Mutations in a minibinder against a Borrelia cytosolic protein

Our target is a cytosolic protein from Borrelia, or possibly one domain of it: MDIKINNNFDLIFNNDLNIIDGVEEQKQRLFIFLKTLKGSISYAPQWGLDYLYLLKVCKLGKLNQIKTYFYNVINELQINLVGIKVEIKLKKLNITFYFPGDSLETVINT

Our starting design is a helical minibinder of 91 residues: PSKEELLFVLRRHVFAAYFVQSLENPSKKHYAKEFVKELMKAKNKLERGEISAEEAEKLFEKVKKLAEEKGLKRFAAGIEVMIELIRKYMQ

Here is the predicted structure of the unmutated complex.
């Protein structure tokens, strides 16, 4: 179980924390990771999205390597996924993370 | 950076520090949850103009010391970054 935040990294509740668990908690953990660039956090330099790596692999069109990258991320974040869909369209990397009964979509500009 | 941009970065640090600390040391997650609550209360007061940047720094410093006492060293390092942001940009 964990703290619930909104898309603007803010608490939803005033004096006590909203608590989430299961898929919703895992989606939130992934969302925070995706919004953080690797190396941008001095106290945790390995935390965050490796944008430079993704930019390189996207230009080479290696979709399987992109999937492998995100599966390693998911494992490190201790998240249970059903699958990942990756598309490259108009210099945008579109990724859908499939949870049991839910999904998270994200777009990374390349 | 604008005040809104700075508050967003501050919030991002609070939760990034929390999640990194919690994944690395799950047994102390309950302390980290309480510390997030206190940091976000101070951030809300700062955002609403109810306290000065100097007062927010003191509140963040208090939570940092508590985190150090509980052995949450990575979380405390994150709070130090948050204090530096407030000190440098929110005067």
């Amino acid at each position: 179980m964990d703290i619930k935040i909104n898309n603007n990294f803010d608490l939803i509740f005033n004096n006590d924390l909203n608590i989430i668990d299961g898929v919703e908690e895992q989606k939130q953990r992934l969302f925070i990771f995706l919004k953080t660039l690797k190396g941008s956090i001095s106290y945790a330099p390995q935390w965050g999205l490796d944008y430079l790596y993704l930019l390189k692999v996207c230009k080479l069109g290696k979709l399987n390597q992109i999937k492998t990258y995100f599966y390693n991320v998911i494992n490190e974040l201790q998240i249970n996924l059903v699958g990942i869909k990756v598309e490259i369209k108009l210099k945008k990397l579109n990724i859908t993370f499939y949870f049991p009964g839910d999904s998270l979509e994200t777009v990374i500009n390349t | 950076p604008s005040k809104e941009e700075l508050l967003f970065v501050l919030r991002r640090h609070v939760f990034a520090a929390y999640f990194v600390q919690s994944l690395e040391n799950p047994s102390k997650k309950h302390y980290a949850k309480e510390f997030v609550k206190e940091l976000m209360k101070a951030k809300n007061k700062l955002e609403r103009g109810e306290i000065s940047a100097e007062e927010a720094e003191k509140l963040f410093e208090k939570v940092k010391k508590l985190a150090e006492e509980k052995g949450l060293k990575r979380f405390a390092a994150g709070i130090e970054v948050m204090i530096e942001l407030i000190r440098k940009y929110m005067q």

At the outset, the binder's first helix lies across a largely hydrophobic site, running from target Ile3, Phe9 and Leu11 to Ile32, Tyr43 and Trp47, with support from its second and fourth helices. All the structures and binding effects here come from computation, not experiment. We compare each mutant with the parent sequence, meaning the best design so far.

1. We begin with Phe15Leu+Arg74Thr. Binder Phe15, on the first helix, rests against target Ile5, Phe9 and Leu11, while Arg74, on the fourth, hydrogen-bonds to the backbone of target Tyr43. Computed binding goes up sharply, and both mutations stay. The binder shifts, Leu15 meets target Phe13 and Ile32, and Thr74 only grazes Tyr43. The smaller leucine may let the helix settle better, though either mutation could be responsible.

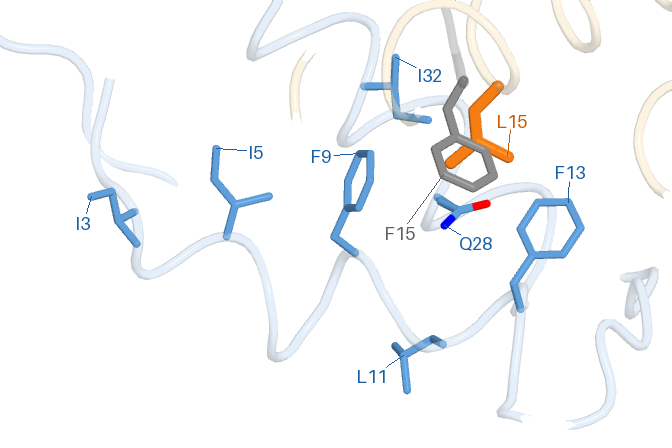
Phe15Leu near target Phe9, Phe13 and Ile32, with the old side chain gray, the new one orange and target residues blue. In every panel, a dashed line is a polar contact in that particular model; the text counts only contacts that most of the models share.

2. Next is Arg11Tyr+Phe19Gln, both on the first helix. Arg11 forms a salt bridge with target Asp10, and Phe19 lies against target Glu25, Gln28, Arg29 and Ile32. This mutant comes out behind in the prediction. In a shifted pose, Tyr11 touches target Phe13 and Ile32 and hydrogen-bonds to Gln28, while Gln19 bonds to Arg29 and touches Trp47 and Leu77. The new bonds may not repay the loss of a hydrophobic ring at position 19.

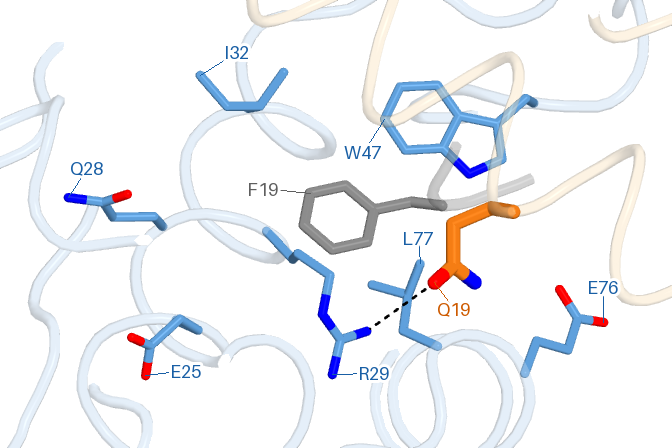
Phe19Gln with target Arg29, Ile32, Trp47 and Leu77.

3. In Phe8Glu+Leu23Arg+Ser27Gly, the main contact at stake is binder Leu23, late in the first helix, against target Arg29, Leu77 and Gln78. Phe8 brushes target Phe9, and the loop residue Ser27 has no lasting partner. Predicted affinity is lower. Arg23 gains a salt bridge to target Glu76, but Glu8 and Gly27 engage nothing, the binder moves, and its His13 loses hydrogen bonding to target Tyr43. That loss plausibly outweighs the new charge pair.

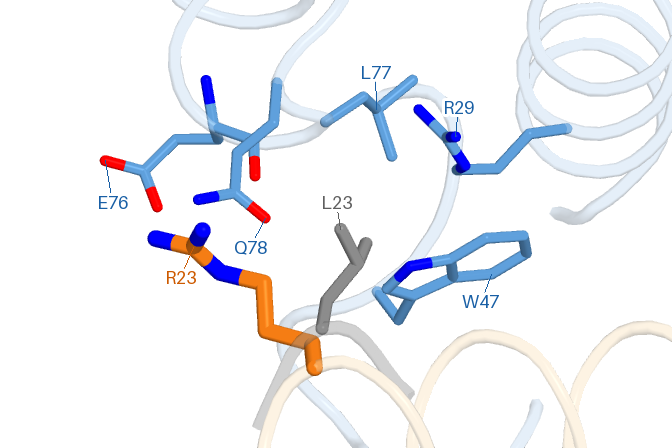
Leu23Arg beside target Glu76, Leu77 and Gln78.

4. Val9Glu+Leu23Met changes the same leucine, along with a first-helix valine that stays clear of the target. The pair comes out ahead in the prediction and joins the parent sequence. Neither new side chain holds a contact, but binder His13 now reaches target Ile41, and binder Tyr18 reaches target Leu17. The benefit seems indirect, and we cannot assign it to either mutation.

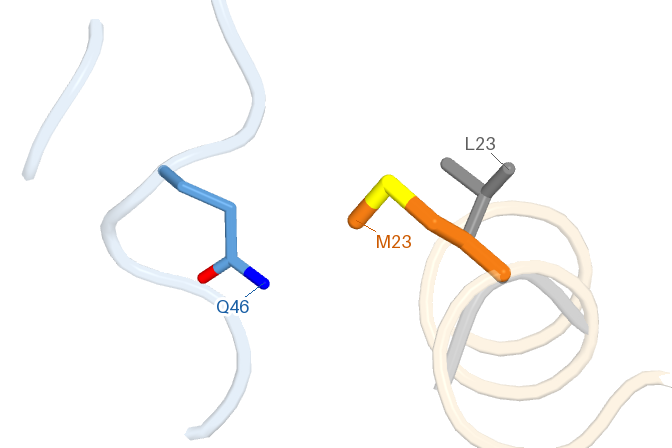
Leu23Met near target Gln46, with the old binder laid onto the new pose.

5. Now take Arg12Asn+Val20His, on the first helix. Arg12 leans on target Ile32 and Thr36, and Val20 on target Ala44, Gln46 and Trp47. Computed binding goes down steeply. The model cannot place this binder reliably, so we have no new contacts to read. Perhaps asparagine is too short, or histidine too bulky and polar for the valine's niche.

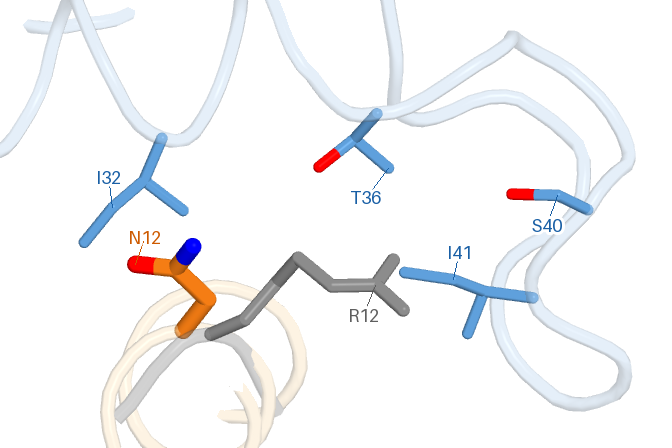
Arg12Asn laid onto the earlier design's pose, near target Ile32 and Thr36.

6. Ala16Ile+Phe19Asn alters the middle of that helix, where Ala16 touches target Trp47 and Phe19 now touches Arg29, Trp47 and Leu77. By the score, it is inferior. Ile16 reaches target Ile32, Ile41, Tyr43 and Trp47, but Asn19 only skims the ring's former partners, and binder His13, Leu15 and Tyr18 lose contacts as the pose moves. Position 19 again appears to prefer a hydrophobic residue, although crowding by isoleucine could contribute.

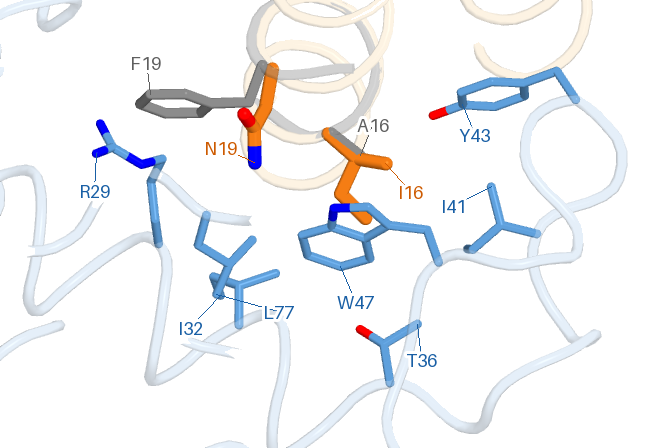
Ala16Ile+Phe19Asn with target Arg29, Ile32, Tyr43 and Trp47, the old binder overlaid on the new pose.

7. On the second helix we have Lys33Tyr+Glu34Tyr. Lys33 lightly touches target Asn14 and Asp16, and Glu34 has no regular contact. Predicted affinity is essentially unchanged, so the parent sequence stands. The pose adjusts, with Tyr33 against target Asn15, Leu17 and Ile20 and Tyr34 unengaged. Added contact, it seems, need not bring an advantage.

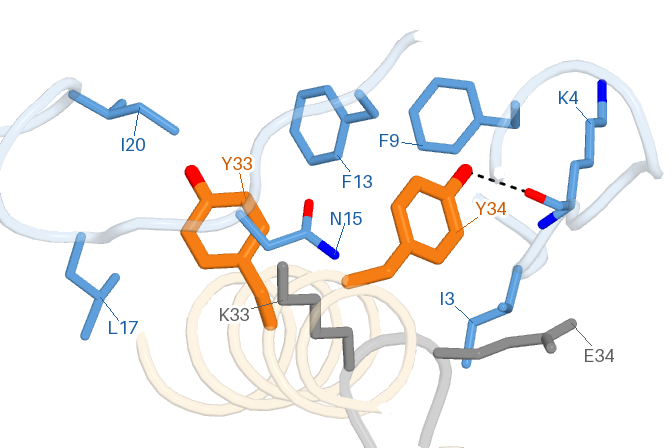
Lys33Tyr+Glu34Tyr with target Asn15, Leu17 and Ile20.

8. Arg12Gly+Glu24Arg removes the side chain resting on target Ile32 and Thr36, and reverses a first-helix charge that just reaches target Gln46. The mutant falls far behind in the prediction, and no dependable pose emerges. Glycine gives up packing and may loosen the helix, but we cannot separate that from the charge reversal.

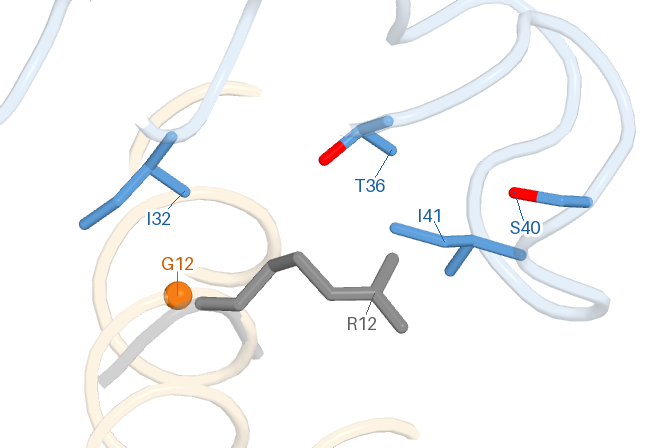
Arg12Gly placed on the earlier design's pose, beside target Ile32 and Thr36.

9. Consider Tyr18Gly+Lys37Met. Tyr18, on the first helix, contacts target Leu17, while Lys37, on the second, has no stable partner. Here computed binding goes down. Neither replacement engages the target, the binder shifts, and its His13 leaves target Ile41. The likely costs are the lost Leu17 contact and a flexible glycine within a helix.

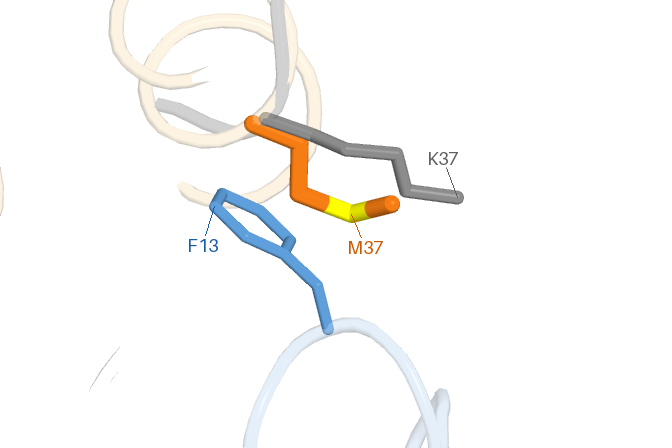
Lys37Met and target Phe13, with the old binder superimposed on the new pose.

10. Arg12His+Leu66Lys replaces the arginine on target Ile32 and Thr36, plus a third-helix leucine outside the interface. The result is lower predicted affinity. His12 hydrogen-bonds to target Thr36 and touches Phe9. The binder slides, gaining contacts at target Asn8 and Phe9 while giving up others at Ile41 and Leu17. That exchange may be unfavorable, or Lys66 may disturb the binder's own packing.

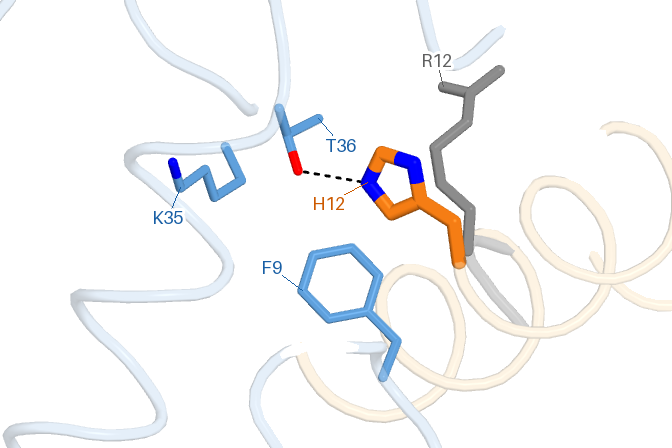
Arg12His with target Phe9, Lys35 and Thr36, the old binder laid onto the new pose.

11. Arg12His+Met23Leu+Val36Gly combines the same substitution with changes at Met23 and second-helix Val36, neither steadily touching the target. Predicted affinity is higher, and this becomes the parent sequence. His12 bonds to target Thr36, now lying against Ile32 and Lys35. The restored Leu23 meets target Leu77 and Gln78, Gly36 grazes Leu17, and binder Phe19 regains Ile32. Better hydrophobic packing is a reasonable explanation, but histidine has appeared in both a loss and a gain, so it cannot take sole credit.

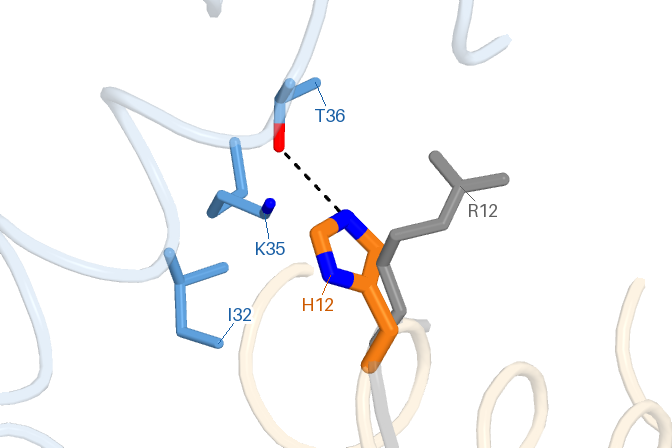
Arg12His with target Ile32, Lys35 and Thr36, the old binder laid onto the new pose.

12. We turn to Arg11Thr+Val14Phe+Tyr18Lys. Arg11 now rests on target Phe13 and bonds to its backbone, neighboring Val14 has no target partner, and Tyr18 touches target Leu17 and bonds to Glu25. This mutant is far inferior by the score. It adopts a different pose, with Thr11 brushing target Gln28 and Ile32, and Phe14 and Lys18 unengaged. Losing the holds at positions 11 and 18 together probably unseats the helix.

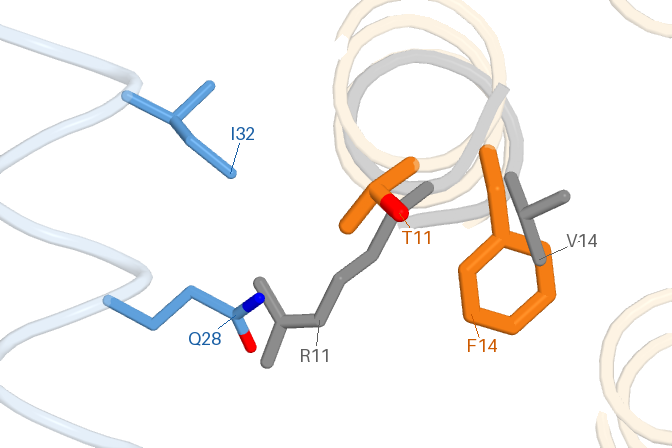
Arg11Thr+Val14Phe near target Gln28 and Ile32, the old binder overlaid on the new pose.

13. Next comes His12Trp+His13Ile+Thr74Ile. His12 sits on target Ile32, Lys35 and Thr36; His13 touches target Ile41 and hydrogen-bonds to Tyr43, which Thr74 skims. Computed binding drops a long way. Trp12 keeps the histidine's contacts and adds target Phe9, and Ile74 remains marginal. Ile13 still meets Tyr43, but bonds only through its backbone and misses Ile41. That change, or tryptophan's bulk, may drive the shift that takes binder Arg11 off target Phe13.

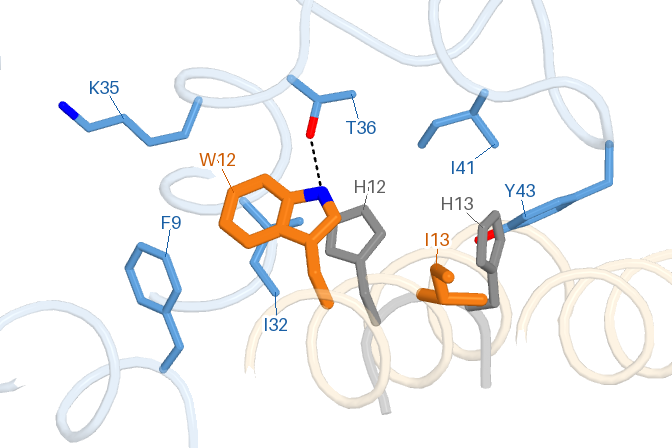
His12Trp+His13Ile among target Phe9, Ile32, Thr36, Ile41 and Tyr43.

14. Val14Tyr+Leu15Trp enlarges the uninvolved Val14 and its neighbor Leu15, which nestles among target Leu17, Gln28 and Ile32. Predicted affinity is much lower. Neither ring finds a lasting contact, and binder Arg11 and Tyr18 lose their hydrogen bonds as the pose shifts. Together with the first mutant, this suggests that position 15 suits leucine better than a large aromatic residue.

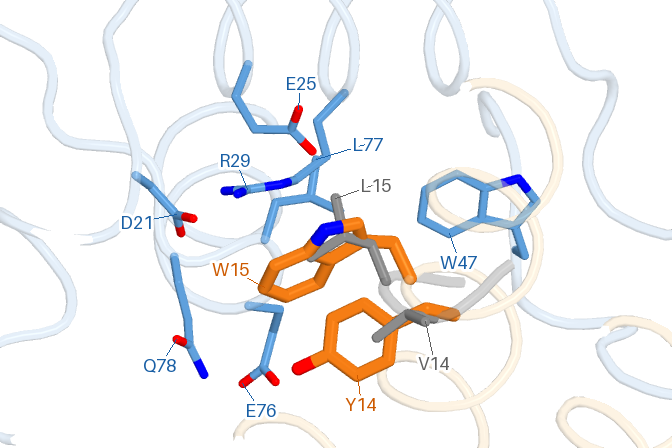
Val14Tyr+Leu15Trp with target Glu25, Arg29 and Trp47, the old binder superimposed on the new pose.

15. In Tyr18Leu+Lys37Tyr, the outgoing tyrosine contacts target Leu17 and Glu25, and the lysine now touches target Asn18. The prediction is about level, and we keep the parent sequence. Leu18 retains Leu17, Tyr37 finds target Ile19, and binder Lys33 pairs with Glu25, while binder Arg11 leaves target Phe13. Hydrophobic contact may suffice at position 18, or the gains and losses may simply cancel.

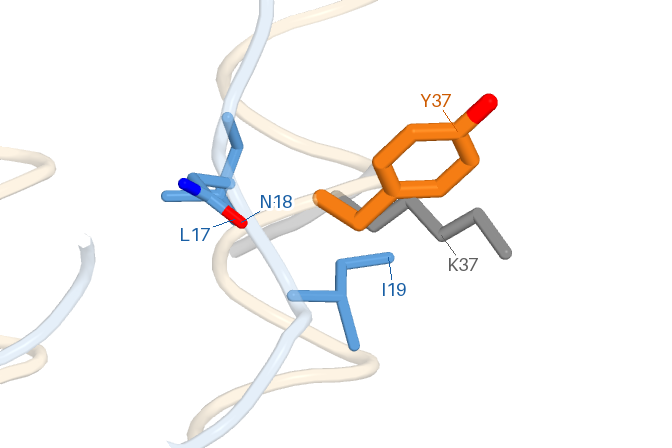
Lys37Tyr beside target Leu17, Asn18 and Ile19.

16. Ala17Ile+Lys43Leu changes a first-helix alanine lying against target Tyr43 and a second-helix lysine with no steady partner. It comes out behind in the prediction. Ile17 still touches Tyr43, but binder Arg11 loses its hydrogen bond to the backbone of target Phe13. Isoleucine may be a tight fit, though the contacts explain little here.

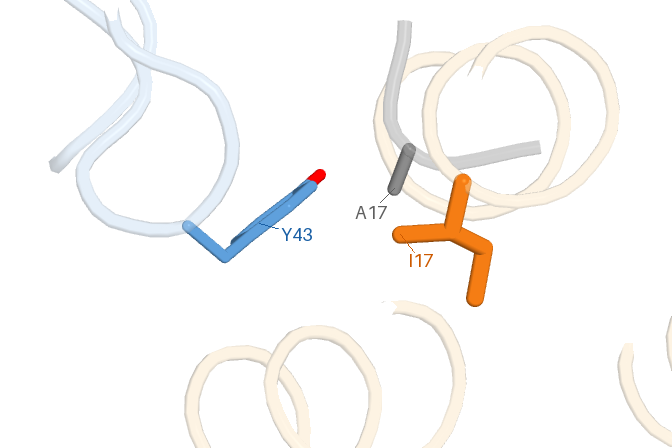
Ala17Ile against target Tyr43.

The best design overall is mutant 11, far ahead of the start in the prediction and with a confidently modelled interface. It carries Val9Glu+Arg12His+Phe15Leu+Val36Gly+Arg74Thr, with position 23 back at leucine.

Its sequence is: PSKEELLFELRHHVLAAYFVQSLENPSKKHYAKEFGKELMKAKNKLERGEISAEEAEKLFEKVKKLAEEKGLKTFAAGIEVMIELIRKYMQ

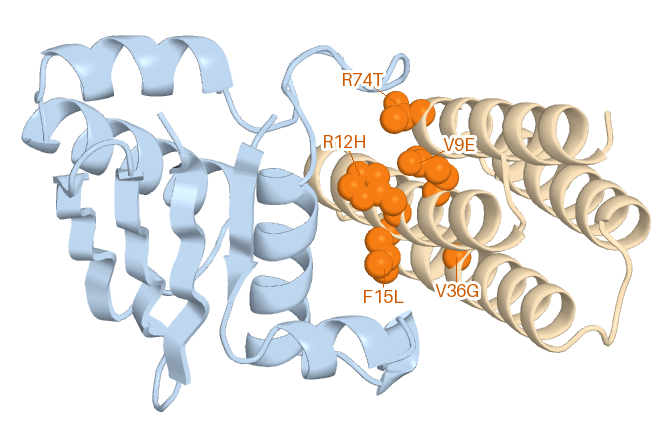
The whole final complex, with the target pale blue, the binder pale orange and side chains that differ from the start as orange spheres.

So what does this target want? Since every mutant combines mutations, preferences at single positions remain inferences. The predictions favor a hydrophobic face on the binder's first helix: leucine at 15 against target Leu17 and Ile32, phenylalanine at 19 across Arg29, Ile32 and Trp47, and small residues at 16, 17 and 20 near Tyr43 and Trp47. Position 18 accepts tyrosine or leucine, and 23 accepts leucine or methionine.

They also favor side chains that both pack and hydrogen-bond: binder Arg11 at target Phe13, His12 at Thr36 and His13 at Tyr43, though arginine also serves at 12. From the second helix, Lys29 and Lys33 add salt bridges to target Glu25 and Asp21. What the predictions discourage is glycine at 12 or 18, polar amides at 19, large rings at 15, and new contacts bought by pulling the first helix away from these partners.